# Antibody Fv variants against a Bacteroidota lipocalin-like domain-containing protein

Target, a lipocalin-like domain-containing protein from Bacteroidota: MKLKHIILFATLLLLISCNLKSPGVPKEKLNYVGRWESLSMKLVITKDGSVEYERVEAGTSKSANAPLQKFEGDNFVIGALGINTTFVVSKPPHEENGIWKMTVDGEELQRTMQ

Starting Fv, numbered sequentially along each chain: VH: QVQLQHSGGGLEQPGGSLRISCAASGFTFSKYYFSWVRQAPGKGLQWVSTILRSGSGTHYADSVRGRFTVSRDTSKNMVYLQMNSLRVEDTALYYCVKIRGYSNFWGQGTLVTVSS VL: DIQMTQSPATLSVSPGETVTLSCRASQSIGNKLAWYRHKAGQAPMILVSGASTRASGAPARFSGSGYGTEFTLTITSLQSEDFAVYYCLQLKTFELTFGQGTKVEVK

Predicted structure:
């Protein structure tokens, strides 16, 4: 491998590495951390910003594991390498009768422990 | 081939206890919610309980809350319903139902009879 | 809790007829509704999920519609196995709720 190709390859690896990290969940958003479920959707958010997502709809399913990049108001963005997905949060984490809930992409989720 | 194998049904007296079970096979057990649904003689379908995928989230119909406990064991692919303080009105065919989103599958059920 | 109300309670019809069954939710459940056929001595059979999606293995004569609080199941050209009890089920919440059932019986 020629020297200029080695330098270019190393630079690309650094950019990819920077996009694979999460800044973590900020202190004011720590109520988002946890395992959240409905009959159709699972969302797992860790304090260090790992997000596991699964949704099942009539005959189809979607899943993703990606780092949390930022919050936009109550919404949050996951993604890597410039490919991002925004989760629309119409009701942020809150407690109802001892049960923590939030509404994400139209799904009412209940926080559970694994 | 998806299967939900029921066991543990039988005859009990009022005030007694019984544990019914549902053995799951043919699918990834940890991806599914489970519900117990019952049908008393001459009656419609009645939801009894739901257990979430993690096992820590449980929900009960008012008529059974405090008397019945739903649980699951992922290592054995089993769902359980512990029925305590049984009443005559708990007499029913009990179904285990696996649920994920809109998809659900029902076993053949197990009969629980409560009579003096 | 979400209450589900079915109508009519009983429907007397002849083979080959087309019938429509109704289900009403006490609050919006979006499309989180399933329809079942329940024949005596058998486990309930799912016919429709997501309010309007025919379930795998369900006969093509079954179709569902509705959104929010009002839902219907239509059965075209009734067959002998369709004389049974039909239930709607809401799947919005973990506290599942059935309607009381509609009995479809031969005239």
């Amino acid at each position: 491998m020629k020297l200029k190709h080695i330098i270019l390859f190393a630079t690309l690896l650094l950019l990819i590495s920077c996009n694979l990290k999460s800044p973590g969940v900020p202190k004011e958003k720590l109520n988002y951390v946890g395992r959240w479920e409905s009959l159709s959707m699972k969302l797992v958010i860790t304090k260090d910003g790992s997000v596991e997502y699964e949704r099942v709809e009539a005959g189809t399913s979607k899943s993703a594991n990606a780092p949390l990049q930022k919050f936009e108001g109550d919404n949050f963005v996951i993604g890597a390498l410039g490919i991002n997905t925004t989760f629309v949060v119409s009701k942020p984490p809150h407690e109802e009768n001892g049960i923590w809930k939030m509404t994400v992409d139209g799904e009412e989720l209940q926080r559970t422990m694994q | 081939q998806v299967q939900l194998q029921h066991s543990g049904g039988g005859l009990e007296q009022p005030g007694g206890s019984l544990r019914i079970s549902c053995a799951a096979s043919g699918f990834t057990f940890s991806k599914y919610y489970f519900s117990w649904v019952r049908q008393a003689p001459g009656k419609g379908l009645q939801w009894v309980s739901t257990i979430l995928r993690s096992g820590s989230g449980t929900h009960y119909a008012d008529s059974v809350r405090g008397r019945f406990t739903v649980s699951r064991d992922t290592s054995k692919n089993m769902v359980y319903l512990q029925m305590n303080s049984l009443r005559v009105e708990d007499t029913a065919l009990y179904y285990c139902v696996k649920i994920r989103g809109y998809s659900n599958f029902w076993g053949q059920g197990t009969l629980v009879t409560v009579s003096s | 809790d979400i209450q589900m109300t079915q109508s009519p309670a009983t429907l007397s019809v002849s083979p080959g007829e087309t019938v429509t069954l109704s289900c009403r939710a006490s609050q919006s459940i979006g499309n989180k509704l399933a329809w079942y056929r329940h024949k005596a001595g058998q486990a309930p059979m799912i016919l429709v999920s997501g309010a309007s999606t025919r379930a795998s293995g369900a006969p093509a004569r079954f179709s569902g519609s509705g959104y929010g609080t009002e839902f219907t199941l239509t059965i075209t050209s009734l067959q002998s196995e369709d004389f049974a009890v039909y239930y709607c089920l809401q799947l919005k919440t973990f506290e599942l709720t059935f309607g009381q059932g509609t009995k479809v019986e031969v005239k």

All structures and binding effects described here are computed, not measured.

(1) Judged against the parent sequence, initially the starting Fv, the heavy-chain p.Arg100His + light-chain p.Phe94Gln variant has a looser predicted hold. His100 still packs against target Val56 but loses the salt bridge to Glu54. Gln94 keeps target Leu39 but gives up Glu37, Ser38 and Gln110. The lost charge pair is a plausible cost, although neither mutation is isolated.

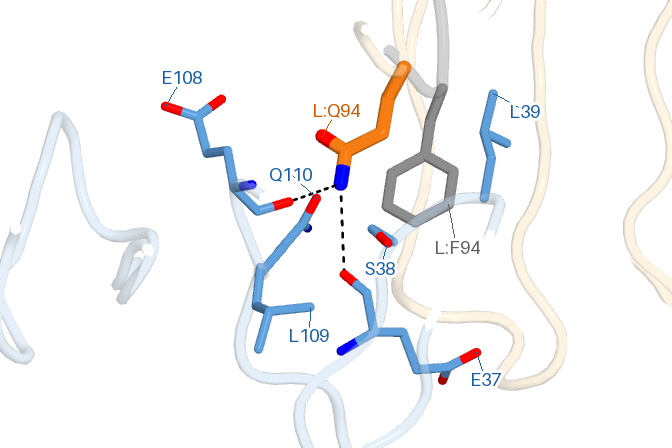
Light-chain p.Phe94Gln near target Glu37, Leu39 and Gln110, with the old side chain gray, the new orange and target residues blue. Only one of the repeated predictions is pictured each time, with dashes for its possible hydrogen bonds; only those that persist from model to model count as bonds in the text.

(2) Carrying heavy-chain p.Ile99Phe + p.Gly101Asp, the binder is impaired in predicted binding. In CDR-H3, Gly101 makes a backbone-to-backbone hydrogen bond with target Leu39, whereas Asp101 meets target Val56 and the Gly59 backbone. Phe99 loses a marginal contact with target Leu39. The new contacts apparently do not compensate.

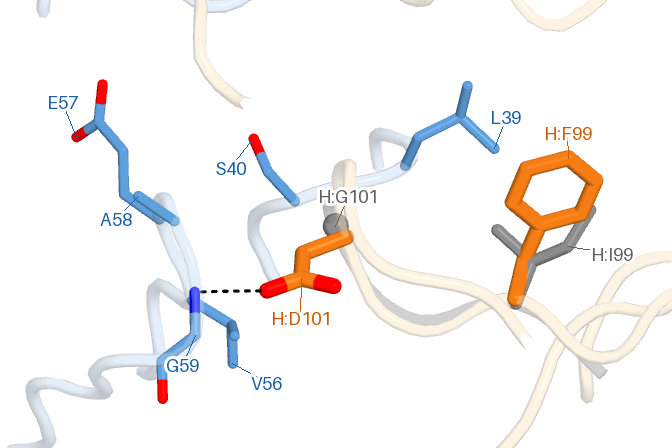
Heavy-chain p.Ile99Phe + p.Gly101Asp with target Leu39, Val56 and Gly59.

(3) The modelled interaction between the target and the light-chain p.Lys32Thr + p.Leu91Met variant suffers. Short, neutral Thr32 reproduces neither lysine's salt bridge to target Glu107 nor its hydrogen bond to Ser40. Met91 only grazes target Leu39, against which leucine packs. Either mutation may contribute.

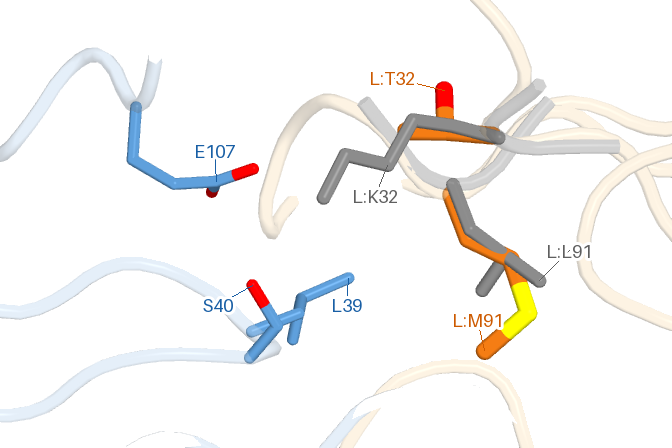
Light-chain p.Lys32Thr + p.Leu91Met with target Leu39, Ser40 and Glu107.

(4) The heavy-chain p.Tyr102Phe variant's predicted hold is neither firmer nor looser than that of the parent sequence. The CDR-H3 ring stays against target Ala58 but leaves Glu57, suggesting that this contact and the hydroxyl are dispensable.

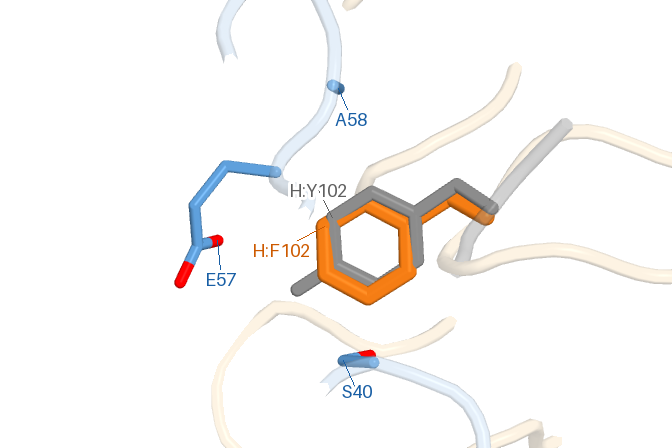
Heavy-chain p.Tyr102Phe beside target Glu57 and Ala58.

(5) Carrying heavy-chain p.Tyr33Trp + light-chain p.Phe94His, the binder is severely impaired in predicted binding. Both original rings lie against target Glu37, Ser38 and Leu39, and Tyr33 hydrogen-bonds to target Glu37 and the Ser38 backbone. The variant cannot be placed reliably, so there are no new contacts to interpret.

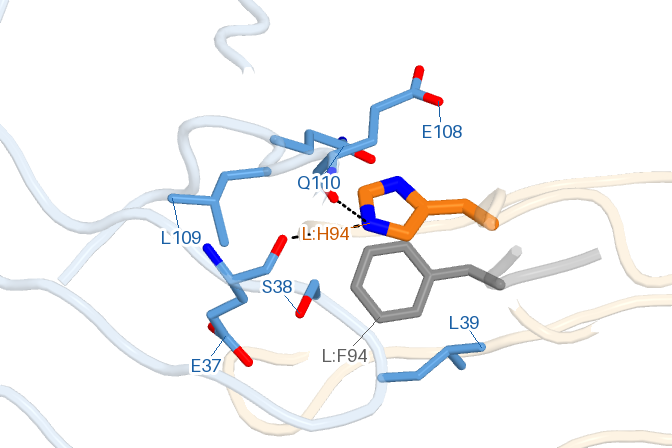
Light-chain p.Phe94His with target Glu37, Ser38, Leu39 and Gln110.

(6) The computed interaction with the heavy-chain p.Arg53Asp variant is essentially unaffected. In CDR-H2, Arg53 pairs with target Glu54 but sits near the like charges of Arg35 and Lys42. Asp53 forms salt bridges with these basic residues but approaches target Glu37, and heavy-chain His59 loses its hydrogen bond to target Gln110. Gains and losses may cancel on this mixed-charge patch.

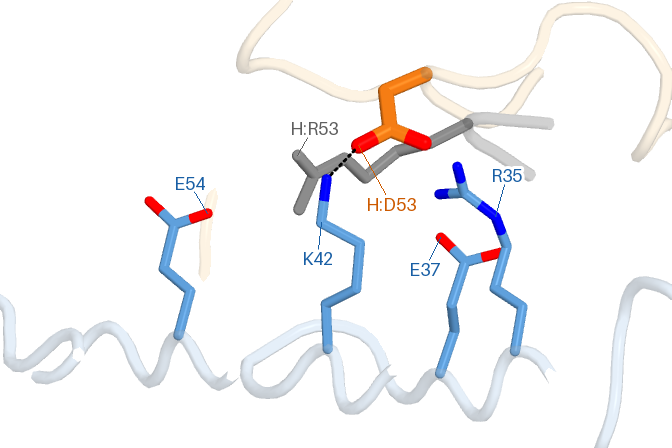
Heavy-chain p.Arg53Asp among target Arg35, Glu37, Lys42 and Glu54.

(7) The heavy-chain p.Lys31Gly + p.Ser54Thr variant is predicted to hold the target about as firmly as the parent sequence. Gly31 gives up a CDR-H1 salt bridge to target Glu54, while position 54 remains in only glancing contact. That salt bridge appears nonessential.

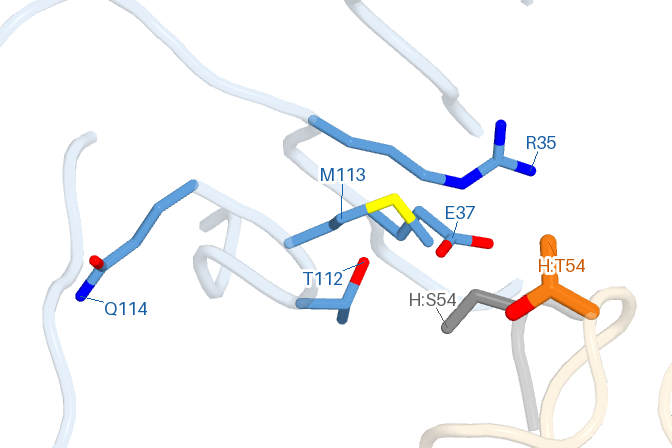
Heavy-chain p.Ser54Thr near target Arg35 and Met113.

(8) Carrying heavy-chain p.His59Asp, the binder is greatly impaired in predicted binding. This CDR-H2 position loses its hydrogen bond to target Gln110 and keeps no stable contact. Because variant 6 loses the same bond without penalty, aspartate itself is probably part of the cost, perhaps through its charge.

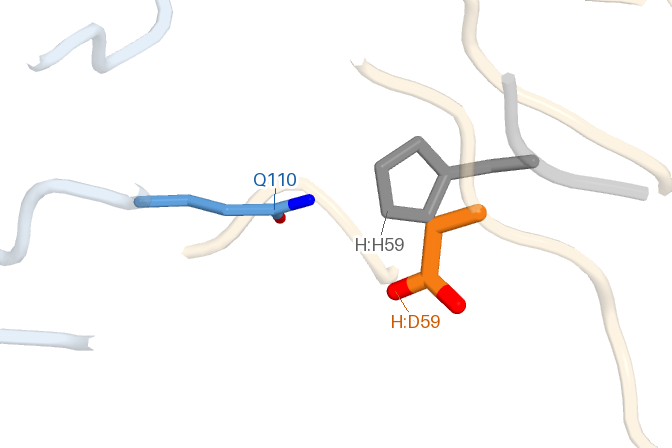
Heavy-chain p.His59Asp beside target Gln110.

(9) The modelled interaction with the heavy-chain p.Tyr33Lys + p.Ser54His variant suffers. Lys33 packs against target Leu39 and bonds to its backbone, but lacks tyrosine's hydrogen bonds to target Glu37 and Ser38. His54 gains packing and a hydrogen bond with target Arg35. The CDR-H1 losses may outweigh these gains, although the mutations are not separated.

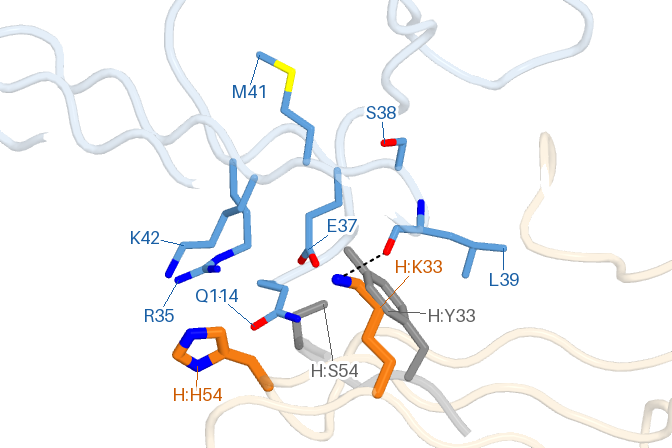
Heavy-chain p.Tyr33Lys + p.Ser54His with target Arg35, Glu37, Ser38 and Leu39.

(10) Judged against the parent sequence, the heavy-chain p.Gly101Asn variant's predicted hold is looser. As in variant 2, packing against target Val56 replaces the backbone hydrogen bond to Leu39. Having no side chain probably lets glycine bring the loop close enough to make that bond.

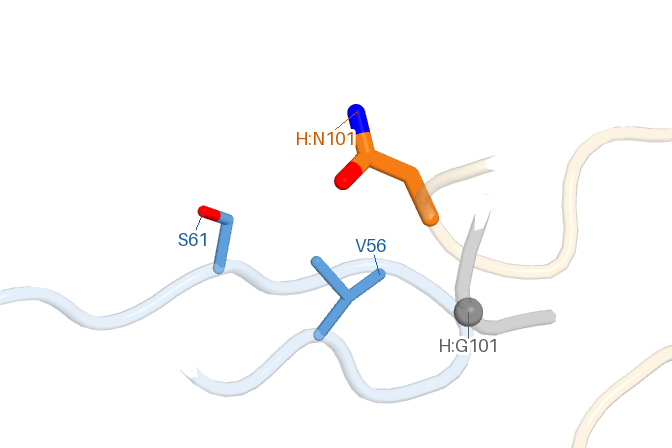
Heavy-chain p.Gly101Asn near target Val56 and Ser61, with the old binder laid onto the new pose.

(11) Carrying light-chain p.Phe94Pro, the binder is improved in predicted binding and becomes the parent sequence. Proline gives up the broad packing of phenylalanine in CDR-L3 and only brushes target Leu39 and Gln110. The backbones of heavy-chain Arg53 and Ser54 gain hydrogen bonds to target Glu37, while heavy-chain Tyr33 loses its own. The smaller residue may allow CDR-H2 to settle against this glutamate.

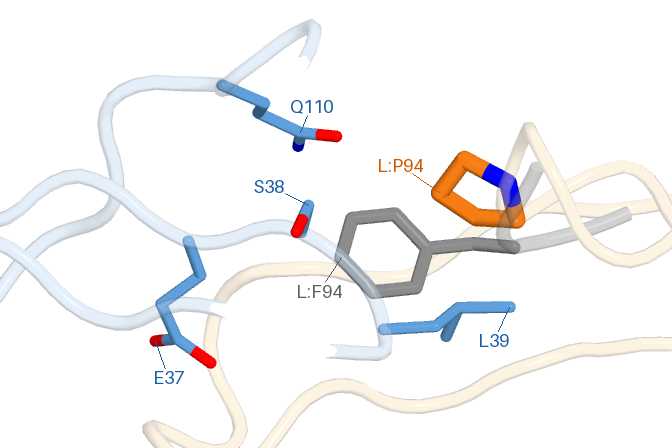
Light-chain p.Phe94Pro with target Glu37, Leu39 and Gln110.

(12) The computed interaction with the heavy-chain p.Gly57Phe + light-chain p.Leu91Ile variant suffers badly. In the parent sequence, Gly57 lightly contacts target Gln110 and Thr112, and Leu91 grazes target Leu39. A phenyl ring might crowd CDR-H2, but the variant yields no dependable model to confirm this.

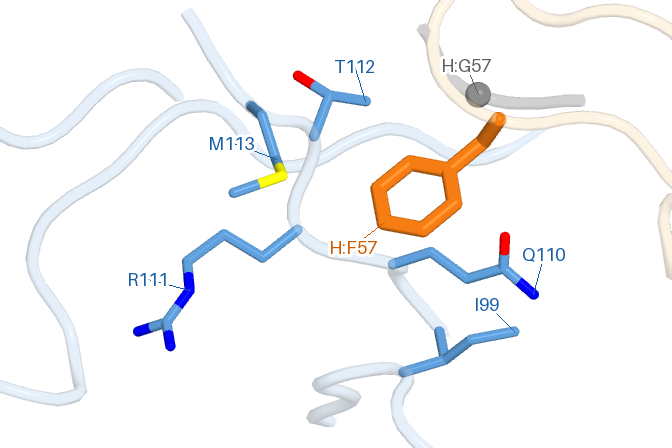
Heavy-chain p.Gly57Phe near target Gln110 and Thr112.

(13) The heavy-chain p.Tyr33His + p.Arg53Gln variant's predicted hold is firmer, and it becomes the parent sequence. His33 preserves the hydrogen bond to the target Ser38 backbone and the packing against Leu39. Gln53 keeps its backbone bond to target Glu37 and sheds both the salt bridge to Glu54 and the like-charge contacts with Arg35 and Lys42. Relief of repulsion is plausible, but neither mutation can be credited alone.

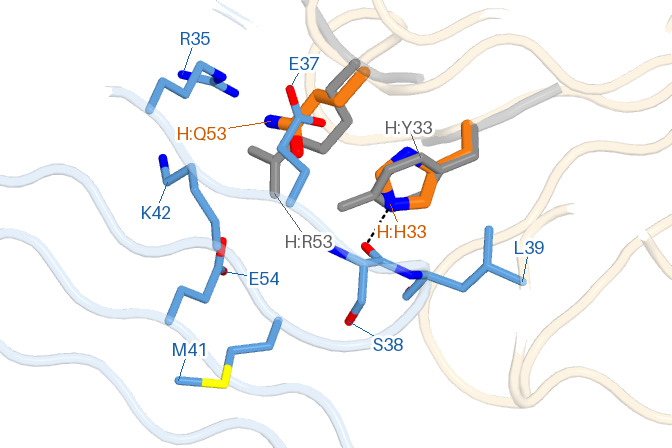
Heavy-chain p.Tyr33His + p.Arg53Gln with target Arg35, Glu37, Ser38, Leu39 and Lys42.

(14) Carrying heavy-chain p.His33Ile + p.Gln53Tyr, the binder is impaired in predicted binding. Ile33 packs against target Leu39, but its side chain cannot hydrogen-bond to Ser38. Tyr53 adds packing with target Glu37 and Lys42 and a bond to the Leu39 backbone. Together with variant 9, this suggests that the bond to target Ser38 matters, although both variants carry a second mutation.

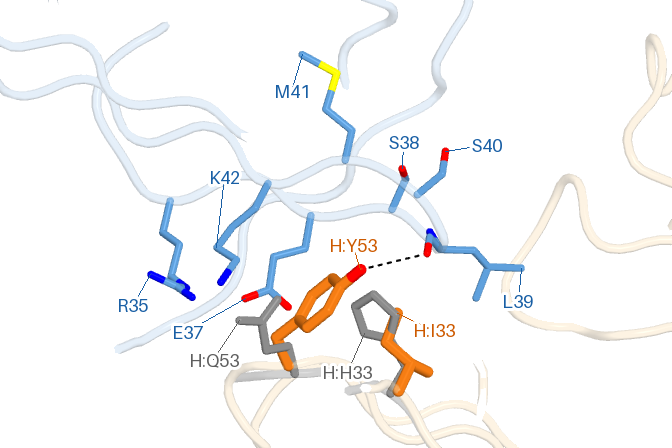
Heavy-chain p.His33Ile + p.Gln53Tyr with target Glu37, Ser38, Leu39 and Lys42.

(15) The modelled interaction with the light-chain p.Leu96Ile variant is essentially unaffected. Either isomer only skims target Leu39. Light-chain Leu91 gains packing there, while heavy-chain Ser54 loses packing against target Arg35. This CDR-L3 position appears to tolerate a conservative exchange.

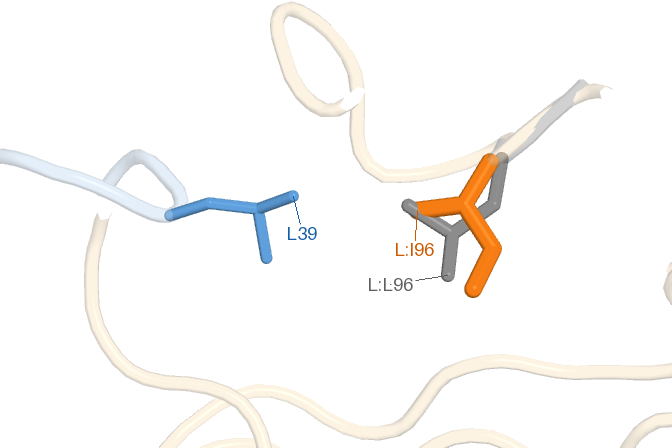
Light-chain p.Leu96Ile beside target Leu39.

(16) Judged against the parent sequence, the heavy-chain p.Leu52Val + p.Ser56Ile variant's predicted hold is much looser. Val52 still packs against target Glu37. Ile56 trades a hydrogen bond to the target Thr112 backbone for packing with Thr112 and Met113, and heavy-chain His59 loses its bond to target Gln110. These changes do not fully explain so large a decline.

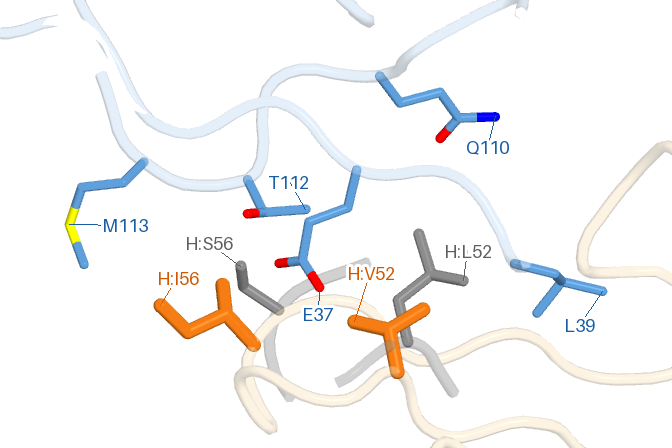
Heavy-chain p.Leu52Val + p.Ser56Ile with target Glu37, Gln110, Thr112 and Met113.

(17) Carrying heavy-chain p.Gly55Pro + p.Tyr102Thr, the binder is improved in predicted binding and becomes the parent sequence. Position 55 has no stable target contact before or after, and Thr102 gives up packing against target Glu57 and Ala58. Heavy-chain Gln53 gains a hydrogen bond to target Arg35, and heavy-chain Ser54 shifts its packing from target Arg35 to Thr112, which loses its bond with heavy-chain Ser56. Proline may stiffen CDR-H2 favorably, but its effect is not isolated.

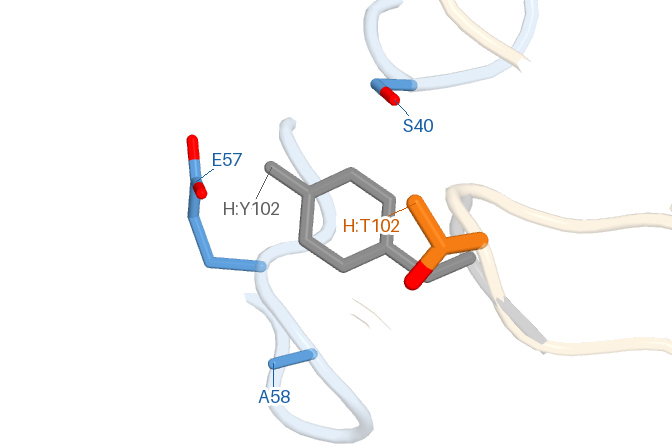
Heavy-chain p.Tyr102Thr beside target Glu57 and Ala58.

(18) The computed interaction with the heavy-chain p.Ser54Ala + p.Asn104Thr variant is essentially unaffected, and the parent sequence is retained. Ala54 loses side-chain hydrogen bonds to target Arg35, Glu37 and Thr112, but keeps its backbone bond to Glu37 and its packing against Thr112. Neither residue at heavy-chain position 104 engages the target steadily. The serine hydroxyl seems to add little.

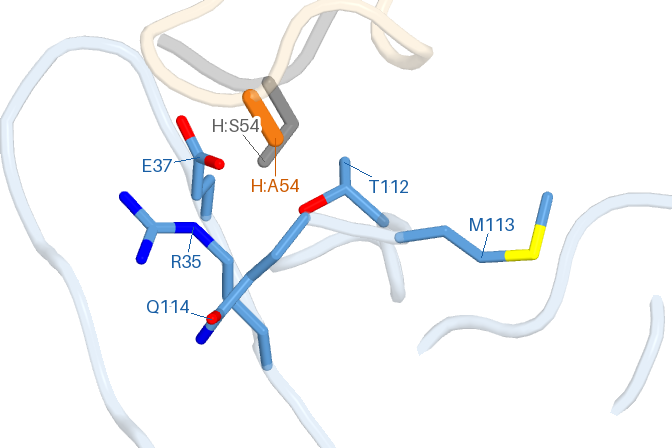
Heavy-chain p.Ser54Ala with target Arg35, Glu37 and Thr112.

The best design overall is variant 17, whose predicted binding is far better than that of the starting Fv. It carries heavy-chain p.Tyr33His + p.Arg53Gln + p.Gly55Pro + p.Tyr102Thr and light-chain p.Phe94Pro.

Final sequence: VH: QVQLQHSGGGLEQPGGSLRISCAASGFTFSKYHFSWVRQAPGKGLQWVSTILQSPSGTHYADSVRGRFTVSRDTSKNMVYLQMNSLRVEDTALYYCVKIRGTSNFWGQGTLVTVSS VL: DIQMTQSPATLSVSPGETVTLSCRASQSIGNKLAWYRHKAGQAPMILVSGASTRASGAPARFSGSGYGTEFTLTITSLQSEDFAVYYCLQLKTPELTFGQGTKVEVK

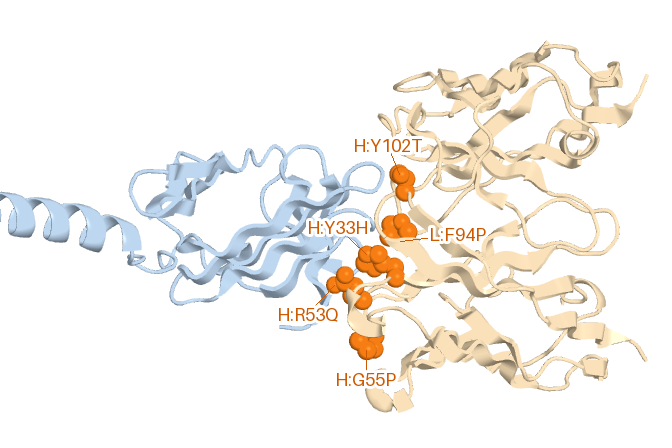
The final complex, with the target pale blue, the binder pale orange and side chains that differ from the start as orange spheres.

The predictions favor a binder that hydrogen-bonds to the backbone of the target Ser38–Leu39 loop, using a polar ring such as histidine at heavy-chain 33 and glycine at heavy-chain 101, while heavy-chain Ile99 packs against target Leu39. At the mixed-charge patch of target Arg35, Glu37 and Lys42, they favor a neutral, polar residue at heavy-chain 53 and a small one at 54, both offering backbone bonds to target Glu37. Proline is favored at light-chain 94, whereas heavy-chain Pro55 and Thr102 are supported only as a pair, as are His33 and Gln53. Around this core, the models favor keeping heavy-chain His59 against target Gln110, heavy-chain Arg100 against target Glu54, and light-chain Lys32 against target Glu107.

The predictions most directly disfavor aspartate at heavy-chain 59 and asparagine in place of heavy-chain Gly101. On the evidence of paired mutations, they also argue against tryptophan, lysine or isoleucine at heavy-chain 33, bulky hydrophobic residues at heavy-chain 56 and 57, and loss of the positive charge at heavy-chain 100 or light-chain 32.